# Shaping an antibody against plastocyanin

Plastocyanin is a small copper protein that carries electrons in photosynthesis, and our target is the version from Synechococcus elongatus. The site in question is made mostly of loops, with leucines, prolines and a phenylalanine set among polar and charged neighbours.

Target sequence: QTVAIKMGADNGMLAFEPSTIEIQAGDTVQWVNNKLAPHNVVVEGQPELSHKDLAFSPGETFEATFSEPGTYTYYCEPHRGAGMVGKIVVQ

The binder is an antibody Fv, the paired variable domains of a heavy and a light chain.

Starting design: VH: EVQLVQSGAEVKKPGSSVKVSCKASGYTFSTSYISWVRQAPGQGLEWMGEIIPIDGLTYYAQKFQGRVTITADESTSTAYMELSSLRSEDTAVYYCARRDYERIAFQYWGQGTLVTVSS VL: NFMLTQPHSVSESPGKTVTISCTRSSGKIDKDLVQWYQQRPGSAPTTVIYRISNRPSGVPDRFSGSIDSSSNSASLTISGLKTEDEADYYCQSIDKSKYPNVFGGGTKLTVL

Predicted starting complex, target first:
């Protein structure tokens, strides 16, 4: 299954929307470049799940598949100081 | 209406520093990047760096790393660019500019600030 | 980083068409990250094309932009040239991996 997360909330806040999700092992997360680009995704301790290249284009997407159960925290590197962080719980 | 209004022209001696201001209005200052771009007489545009004011995160072009400092004051909606160890080659018009996130382009420019470095 | 190479100058007669190229030196030119600016003497640049081929409101439809992946380049085309189009033109792109903005060297358009 694929779950979408917006980078930049519809209300114009520097946030992942939703900021916390629960998925099953083997599910794919798709991040969608929505507001206040640029954005990227750095999954802490997980370079292979991360997308370090910045997304600038409106509607641009990138994906990662989470095969292992666990709790993963991530952030947008340019906006980490603004509190642009997220969490993925994989069961 | 988005406006970027810069401080006035400056004449500086080699080895000194200059700090140019850019006061912004007409948009949410804290969450938008503001860039600095310079243009020496008869030359092209050269991107120097940028800042997102909400967290003070900066990016600098490698050429200027170590000499340029970009800051922002959210209370006055003003960005600053300070260039140190000035040389005659730093004589240029310095622009602040704001990228429109939908268009990606630098849509909004300040009027420019001429900095002249001479003995 | 990469460089964006433009011809130093181009010229053409009123009513004719010019094309200004912008070639990326390394890595593939991005299909959405090329902008074009016009700069008249003594003025700040203004956007004439964004995201390869889009015109801001107020820019005449005789300005158009395109991309050619095989030559790794973008182009600005101005048809029906007017003397008021005489200006410097810059392309610009972004290095997504390191975040620096890159301007082309600029092209002086003369309308003879």
């Amino acid at each position: 299954q694929t779950v979408a997360i917006k980078m930049g909330a519809d209300n114009g806040m520097l946030a992942f929307e939703p900021s916390t999700i629960e998925i099953q092992a083997g599910d794919t997360v798709q991040w969608v470049n929505n507001k206040l680009a640029p954005h990227n995704v750095v999954v802490e301790g997980q370079p292979e799940l991360s997308h370090k290249d910045l997304a600038f284009s409106p509607g641009e997407t990138f994906e990662a598949t989470f095969s292992e159960p666990g709790t993963y925290t991530y952030y947008c590197e340019p906006h980490r100081g603004a509190g642009m962080v997220g969490k993925i719980v994989v069961q | 209406e988005v406006q970027l209004v810069q401080s006035g022209a400056e004449v500086k001696k080699p080895g000194s520093s200059v700090k140019v201001s850019c006061k912004a209005s007409g948009y949410t200052f804290s969450t938008s990047y503001i860039s600095w771009v310079r243009q020496a007489p008869g030359q092209g545009l050269e991107w120097m760096g940028e800042i997102i004011p909400i967290d003070g995160l900066t990016y600098y072009a490698q050429k200027f790393q170590g000499r340029v400092t970009i800051t922002a004051d959210e209370s006055t909606s003003t960005a600053y660019m300070e260039l140190s160890s000035l040389r005659s080659e730093d004589t240029a018009v310095y622009y602040c500019a704001r990228r429109d996130y939908e268009r990606i382009a630098f849509q909004y420019w300040g009027q420019g600030t001429l900095v002249t470095v001479s003995s | 980083n990469f460089m964006l190479t433009q011809p130093h100058s181009v010229s053409e007669s009123p009513g004719k068409t010019v094309t200004i190229s912008c070639t990326r030196s390394s890595g593939k030119i991005d299909k959405d990250l090329v902008q074009w600016y016009q700069q008249r003497p003594g003025s700040a640049p203004t956007t004439v094309i964004y995201r390869i081929s889009n015109r801001p409101s107020g820019v005449p439809d005789r300005f158009s932009g395109s991309i050619d992946s095989s030559s790794n380049s973008a182009s600005l085309t101005i048809s029906g040239l007017k003397t008021e189009d005489e200006a410097d033109y810059y392309c610009q792109s972004i290095d997504k991996s390191k975040y620096p903005n890159v301007f082309g060297g600029g092209t002086k358009l003369t309308v003879l």

Binder positions carry the prefix H: for heavy or L: for light, and target residues have no prefix. Numbering runs sequentially along each chain, without an antibody numbering scheme. Each round tries one swap on the baseline, the best design so far. However plausible they look, the structures and binding effects here are all computed, and none is measured.

## The heavy chain near P78 and the light chain at F56

Round 1 swaps D to S at position H:55, and the predicted effect on binding is neutral. This residue sits in CDR-H2, the heavy chain's second binding loop, where the aspartate hydrogen bonds to the backbone of the target's G81. Serine gives up that bond and only grazes L14 and A82. Meanwhile H:Y101 gains a hydrogen bond to K35, which may offset the loss.

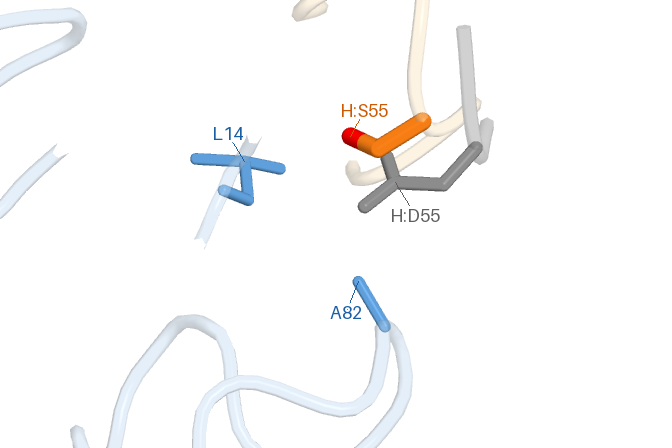
D to S at position H:55 near L14 and A82, with the old binder overlaid on the new pose, the old side chain in gray, the new one in orange and target residues in blue. Dashes in these pictures mark polar contacts in a single prediction; the description keeps to bonds found in a majority of the models.

In round 2, I to F at position L:94 seems to leave predicted affinity intact. Both side chains reach from CDR-L3 to rest against F56, so an aromatic ring apparently offers little that isoleucine does not already supply. H:Y101 picks up contacts with N34 and A37, without a clear overall benefit, and the isoleucine stays.

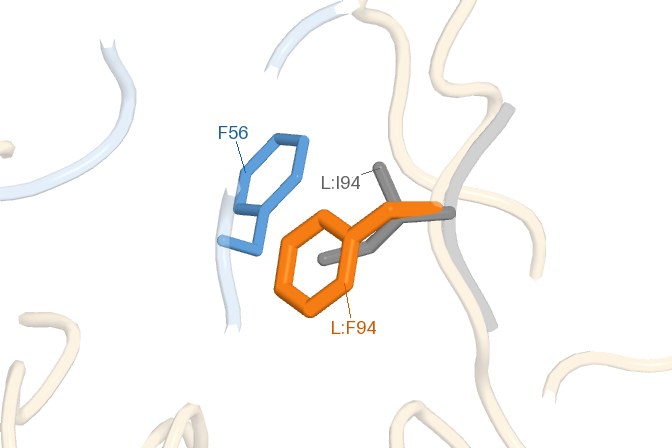
I to F at position L:94, beside the target's F56.

Round 3 introduces L to M at position H:57, which increases predicted affinity. The leucine, in CDR-H2, lies against P78, whereas methionine only brushes E77 and P78. Those lighter contacts do not explain the gain, although an unbranched, flexible side chain may be easier to accommodate here. H:M57 joins the baseline.

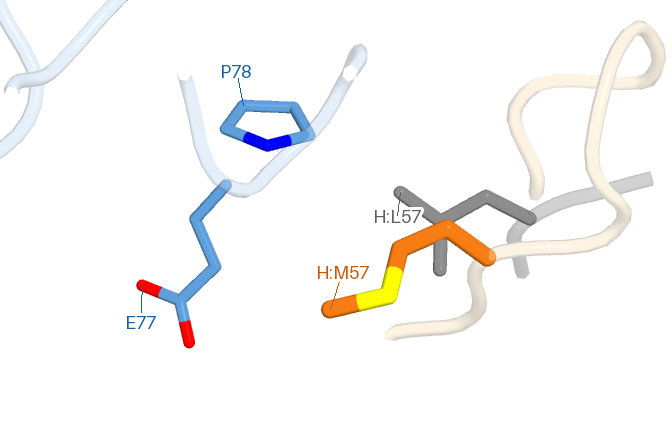
L to M at position H:57, with the target's E77 and P78.

For round 4, introduce D to S at position H:55 again, and what you get is an improvement in modelled binding. Aspartate touches G81 and bonds to its backbone, while serine bonds to the backbone of P78 and nestles against H79 and G81. Nearby, H:Y33 gains hydrogen bonds to the backbones of L36 and A37, and H:T31 loses contact with L14.

A small, uncharged hydroxyl can donate a hydrogen bond, which may suit this stretch of backbone. Yet the same swap is neutral in round 1, and the only sequence difference is H:M57, so its value appears to depend on that neighbour. H:S55 is carried forward.

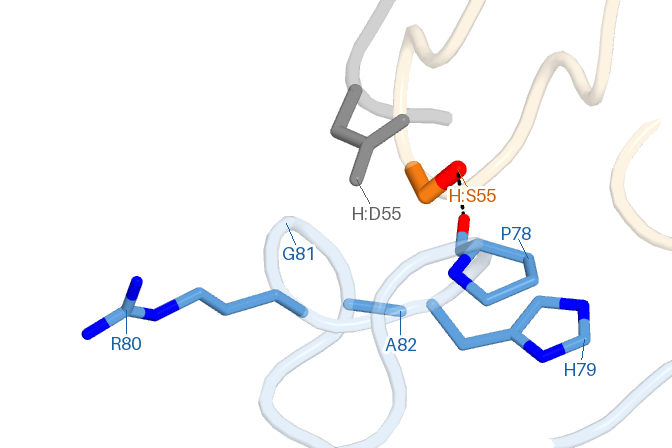
D to S at position H:55, alongside the target's P78, H79, R80, G81 and A82.

## The third loops around P38, L54 and F56

The round 5 variant, Y to F at position L:99, is expected to lose affinity. In CDR-L3, either ring sits against P38, L54 and F56, though H:Y101 loses its contact with K35 after the swap. The only chemical change is the removal of a hydroxyl, which suggests that some polarity is useful here even without a hydrogen bond to the target. The baseline keeps its tyrosine.

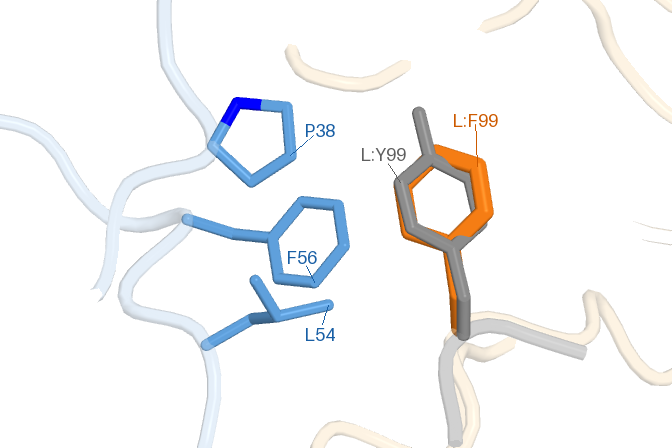
Y to F at position L:99, among the target's P38, L54 and F56.

Round 6 tries R to F at position H:99, and the computed effect is a reduction in binding. This CDR-H3 arginine has no lasting contact with the target, while phenylalanine reaches F56. But H:Y33 loses its bond to L36, H:S55 leaves H79 and H:M57 leaves P78. The new contact may come at the cost of the wider heavy-chain fit, and the swap is dropped.

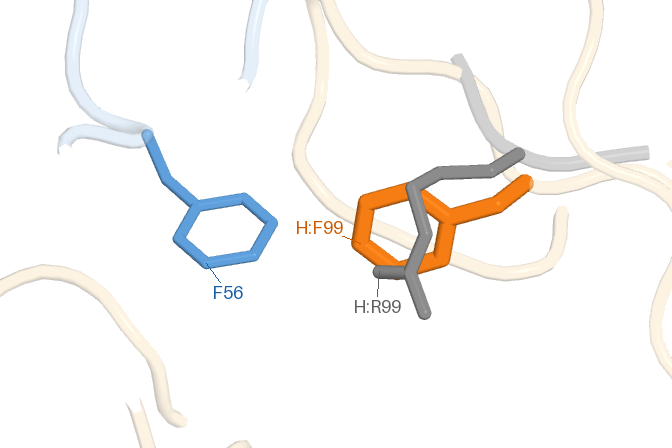
R to F at position H:99, with the target's F56.

In round 7, Y to H at position L:99 seems to enhance predicted affinity. Histidine keeps the same partners as tyrosine: P38, L54 and F56. The contact changes come in CDR-H1, where H:T31 returns to L14 and H:Y33 trades L36 and A37 for P78, resting on it and bonding to its backbone.

Histidine is smaller than tyrosine and, unlike phenylalanine, is polar. One reading of all three residues is that polarity helps and a compact ring lets the antibody settle differently. H:M57 and H:S55 are now joined in the baseline by L:H99.

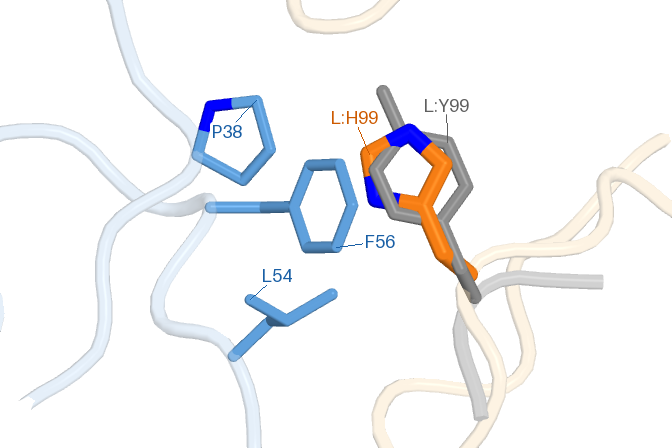
Y to H at position L:99, among the target's P38, L54 and F56.

## The second loops at P78 and P58

Introducing M to A at position H:57 in round 8 leaves predicted affinity about unchanged. Methionine lies against P78 in this baseline, and alanine hardly reaches it. H:Y33 shifts from P78 to P38, L:H99 loses P38, and L:K96 gains a salt bridge to E60. Since so short a side chain does about as well, round 3 may owe more to removing leucine than to adding methionine. The baseline retains H:M57.

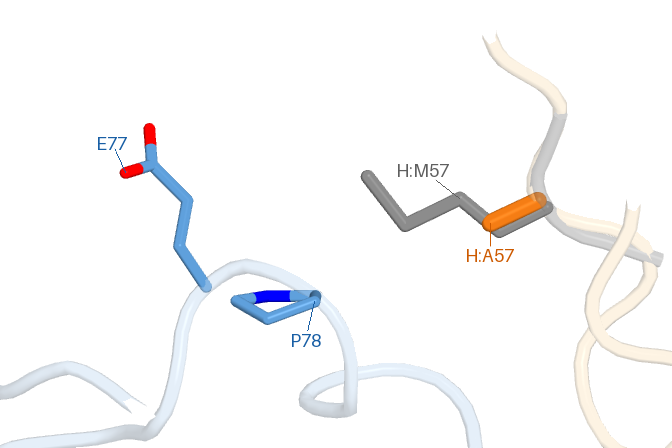
M to A at position H:57, with the target's E77 and P78.

Introduce R to L at position L:51, as round 9 does, and you get a steep decline in predicted binding. The CDR-L2 arginine leans on P58, but the leucine variant yields no reliable model of the complex, so its contacts cannot be compared. Arginine's reach or charge may matter, and it stays in place.

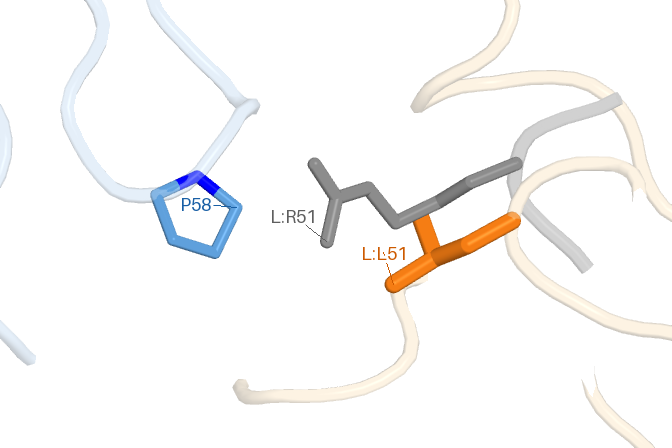
R to L at position L:51, with the target's P58.

## The heavy-chain face across L36, H79, F56 and L14

The round 10 variant, Y to E at position H:101, is predicted to lose affinity. The CDR-H3 tyrosine spreads across K35, L36 and A37. Glutamate keeps the first two and adds a hydrogen bond to the L36 backbone, but forms no salt bridge with the lysine. H:Y33 also lets go of P78, and L:D32 sits less snugly on S57. A broad ring probably covers this surface better than a carboxylate does, and the tyrosine is kept.

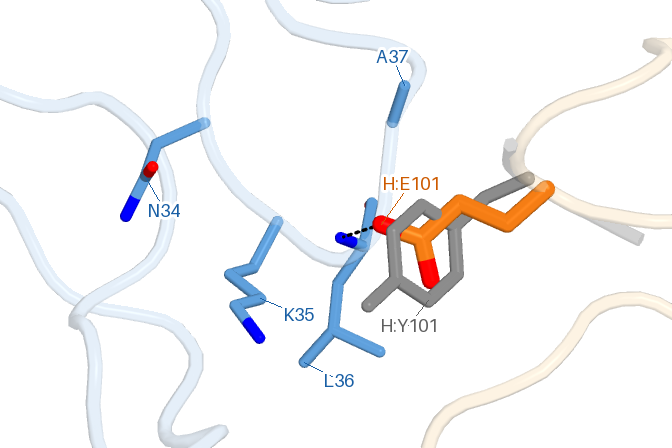
Y to E at position H:101, beside the target's N34, K35, L36 and A37.

In round 11, the predicted effect of I to M at position H:52 is a large reduction in binding. Isoleucine, in CDR-H2, only skims L14, P78 and H79, whereas methionine presses on H79. Its neighbours rearrange: H:Y33 loses its bond to P78, H:S55 leaves G81 and bonds to P78, and H:M57 moves from P78 to E77. The branched isoleucine may help hold this region in shape despite its faint contacts. The swap is set aside.

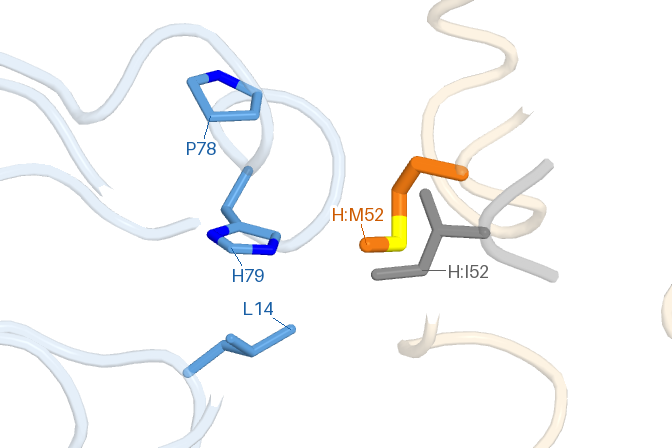
I to M at position H:52, with the target's L14, P78 and H79.

Introducing R to Y at position H:99 in round 12 decreases computed affinity. Arginine now lightly touches P38 and F56, and tyrosine makes firmer contact with F56. Although some other contacts form, H:T31 loses L14 and H:Y33 loses P78. Both aromatic rings tried here reach F56 while displacing contacts elsewhere, which points to their bulk or the lost charge as the problem. Arginine remains.

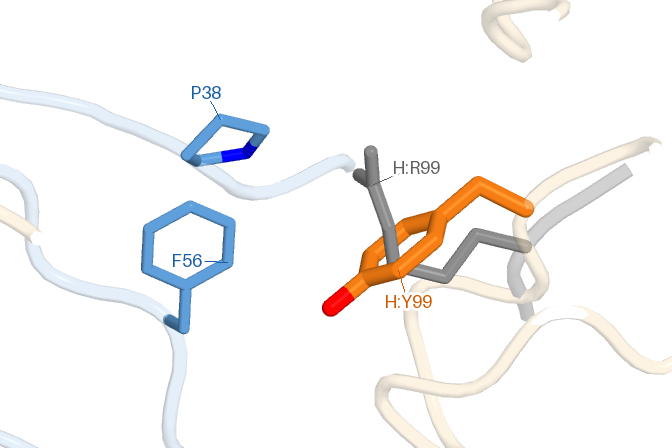
R to Y at position H:99, near the target's P38 and F56.

In round 13, T to E at position H:31 seems to diminish predicted affinity sharply. The CDR-H1 threonine rests on L14, while glutamate makes only glancing contact with G12 and L36. H:I54 takes up contact with L14 and H:S55 bonds to P78, but H:Y33 and H:M57 both come away from that proline. A longer, charged side chain is probably a poor match for these leucines, and the baseline keeps threonine.

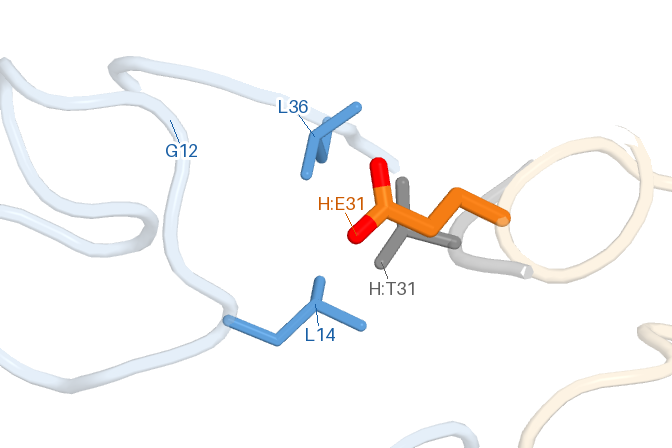
T to E at position H:31, with the target's G12, L14 and L36.

## CDR-L3 against F56

The round 14 variant, I to W at position L:94, is expected to lose affinity. Tryptophan meets F56, as isoleucine does, but across the interface H:T31 shifts from L14 to G12 and H:Y33 from P78 to L36. With phenylalanine tolerated on an earlier baseline, the likely lesson is a size limit: the double ring may nudge the antibody out of position. Isoleucine stays.

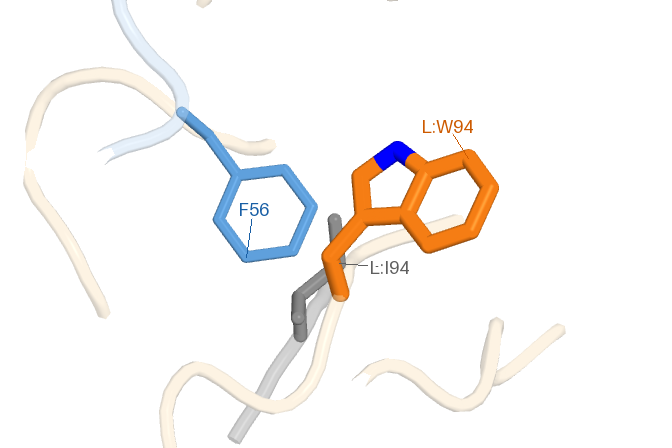
I to W at position L:94, beside the target's F56.

## The whole interface

The best design overall is the one from round 7, and it is predicted to bind far better than the start. It carries L to M at position H:57, D to S at position H:55 and Y to H at position L:99, and its interface is modelled with confidence.

Final design: VH: EVQLVQSGAEVKKPGSSVKVSCKASGYTFSTSYISWVRQAPGQGLEWMGEIIPISGMTYYAQKFQGRVTITADESTSTAYMELSSLRSEDTAVYYCARRDYERIAFQYWGQGTLVTVSS VL: NFMLTQPHSVSESPGKTVTISCTRSSGKIDKDLVQWYQQRPGSAPTTVIYRISNRPSGVPDRFSGSIDSSSNSASLTISGLKTEDEADYYCQSIDKSKHPNVFGGGTKLTVL

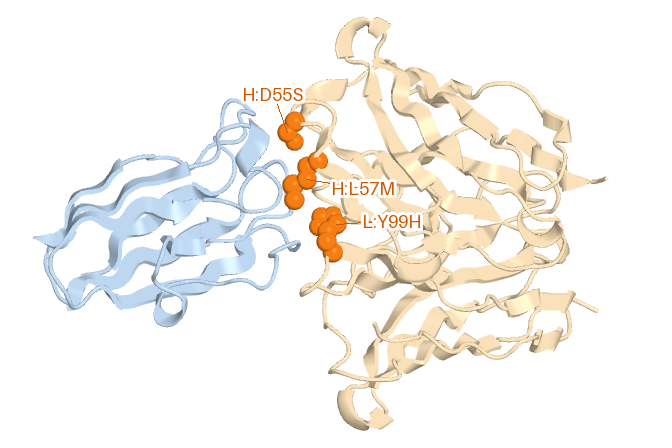
The whole final complex, with the target in pale blue, the binder in pale orange and the side chains that differ from the start as orange spheres.

The predictions favor a binder that surrounds F56 with moderately sized side chains: the hydrophobic H:I104, L:L33 and L:I94, along with L:K96, whose backbone also bonds to that of L54. At L:99 they prefer a compact polar ring spanning P38, L54 and F56. Next door, L:D32 hydrogen bonds to S57 and L:R51 rests on P58.

On the heavy chain, they favor threonine at H:31 against L14 and a broad tyrosine at H:101 across K35, L36 and A37. Around P78, H:Y33 supplies a hydrogen bond to the backbone and H:I54 covers A82. A small serine suits H:55 when paired with methionine at H:57, and alanine serves about as well as that methionine.

The predictions argue against glutamate at H:31 or H:101, leucine at L:51, phenylalanine at L:99 and tryptophan at L:94. They also favor keeping H:I52 and H:R99, which hardly touch the target: the replacements tried there each make a firmer local contact, yet weaken predicted binding overall.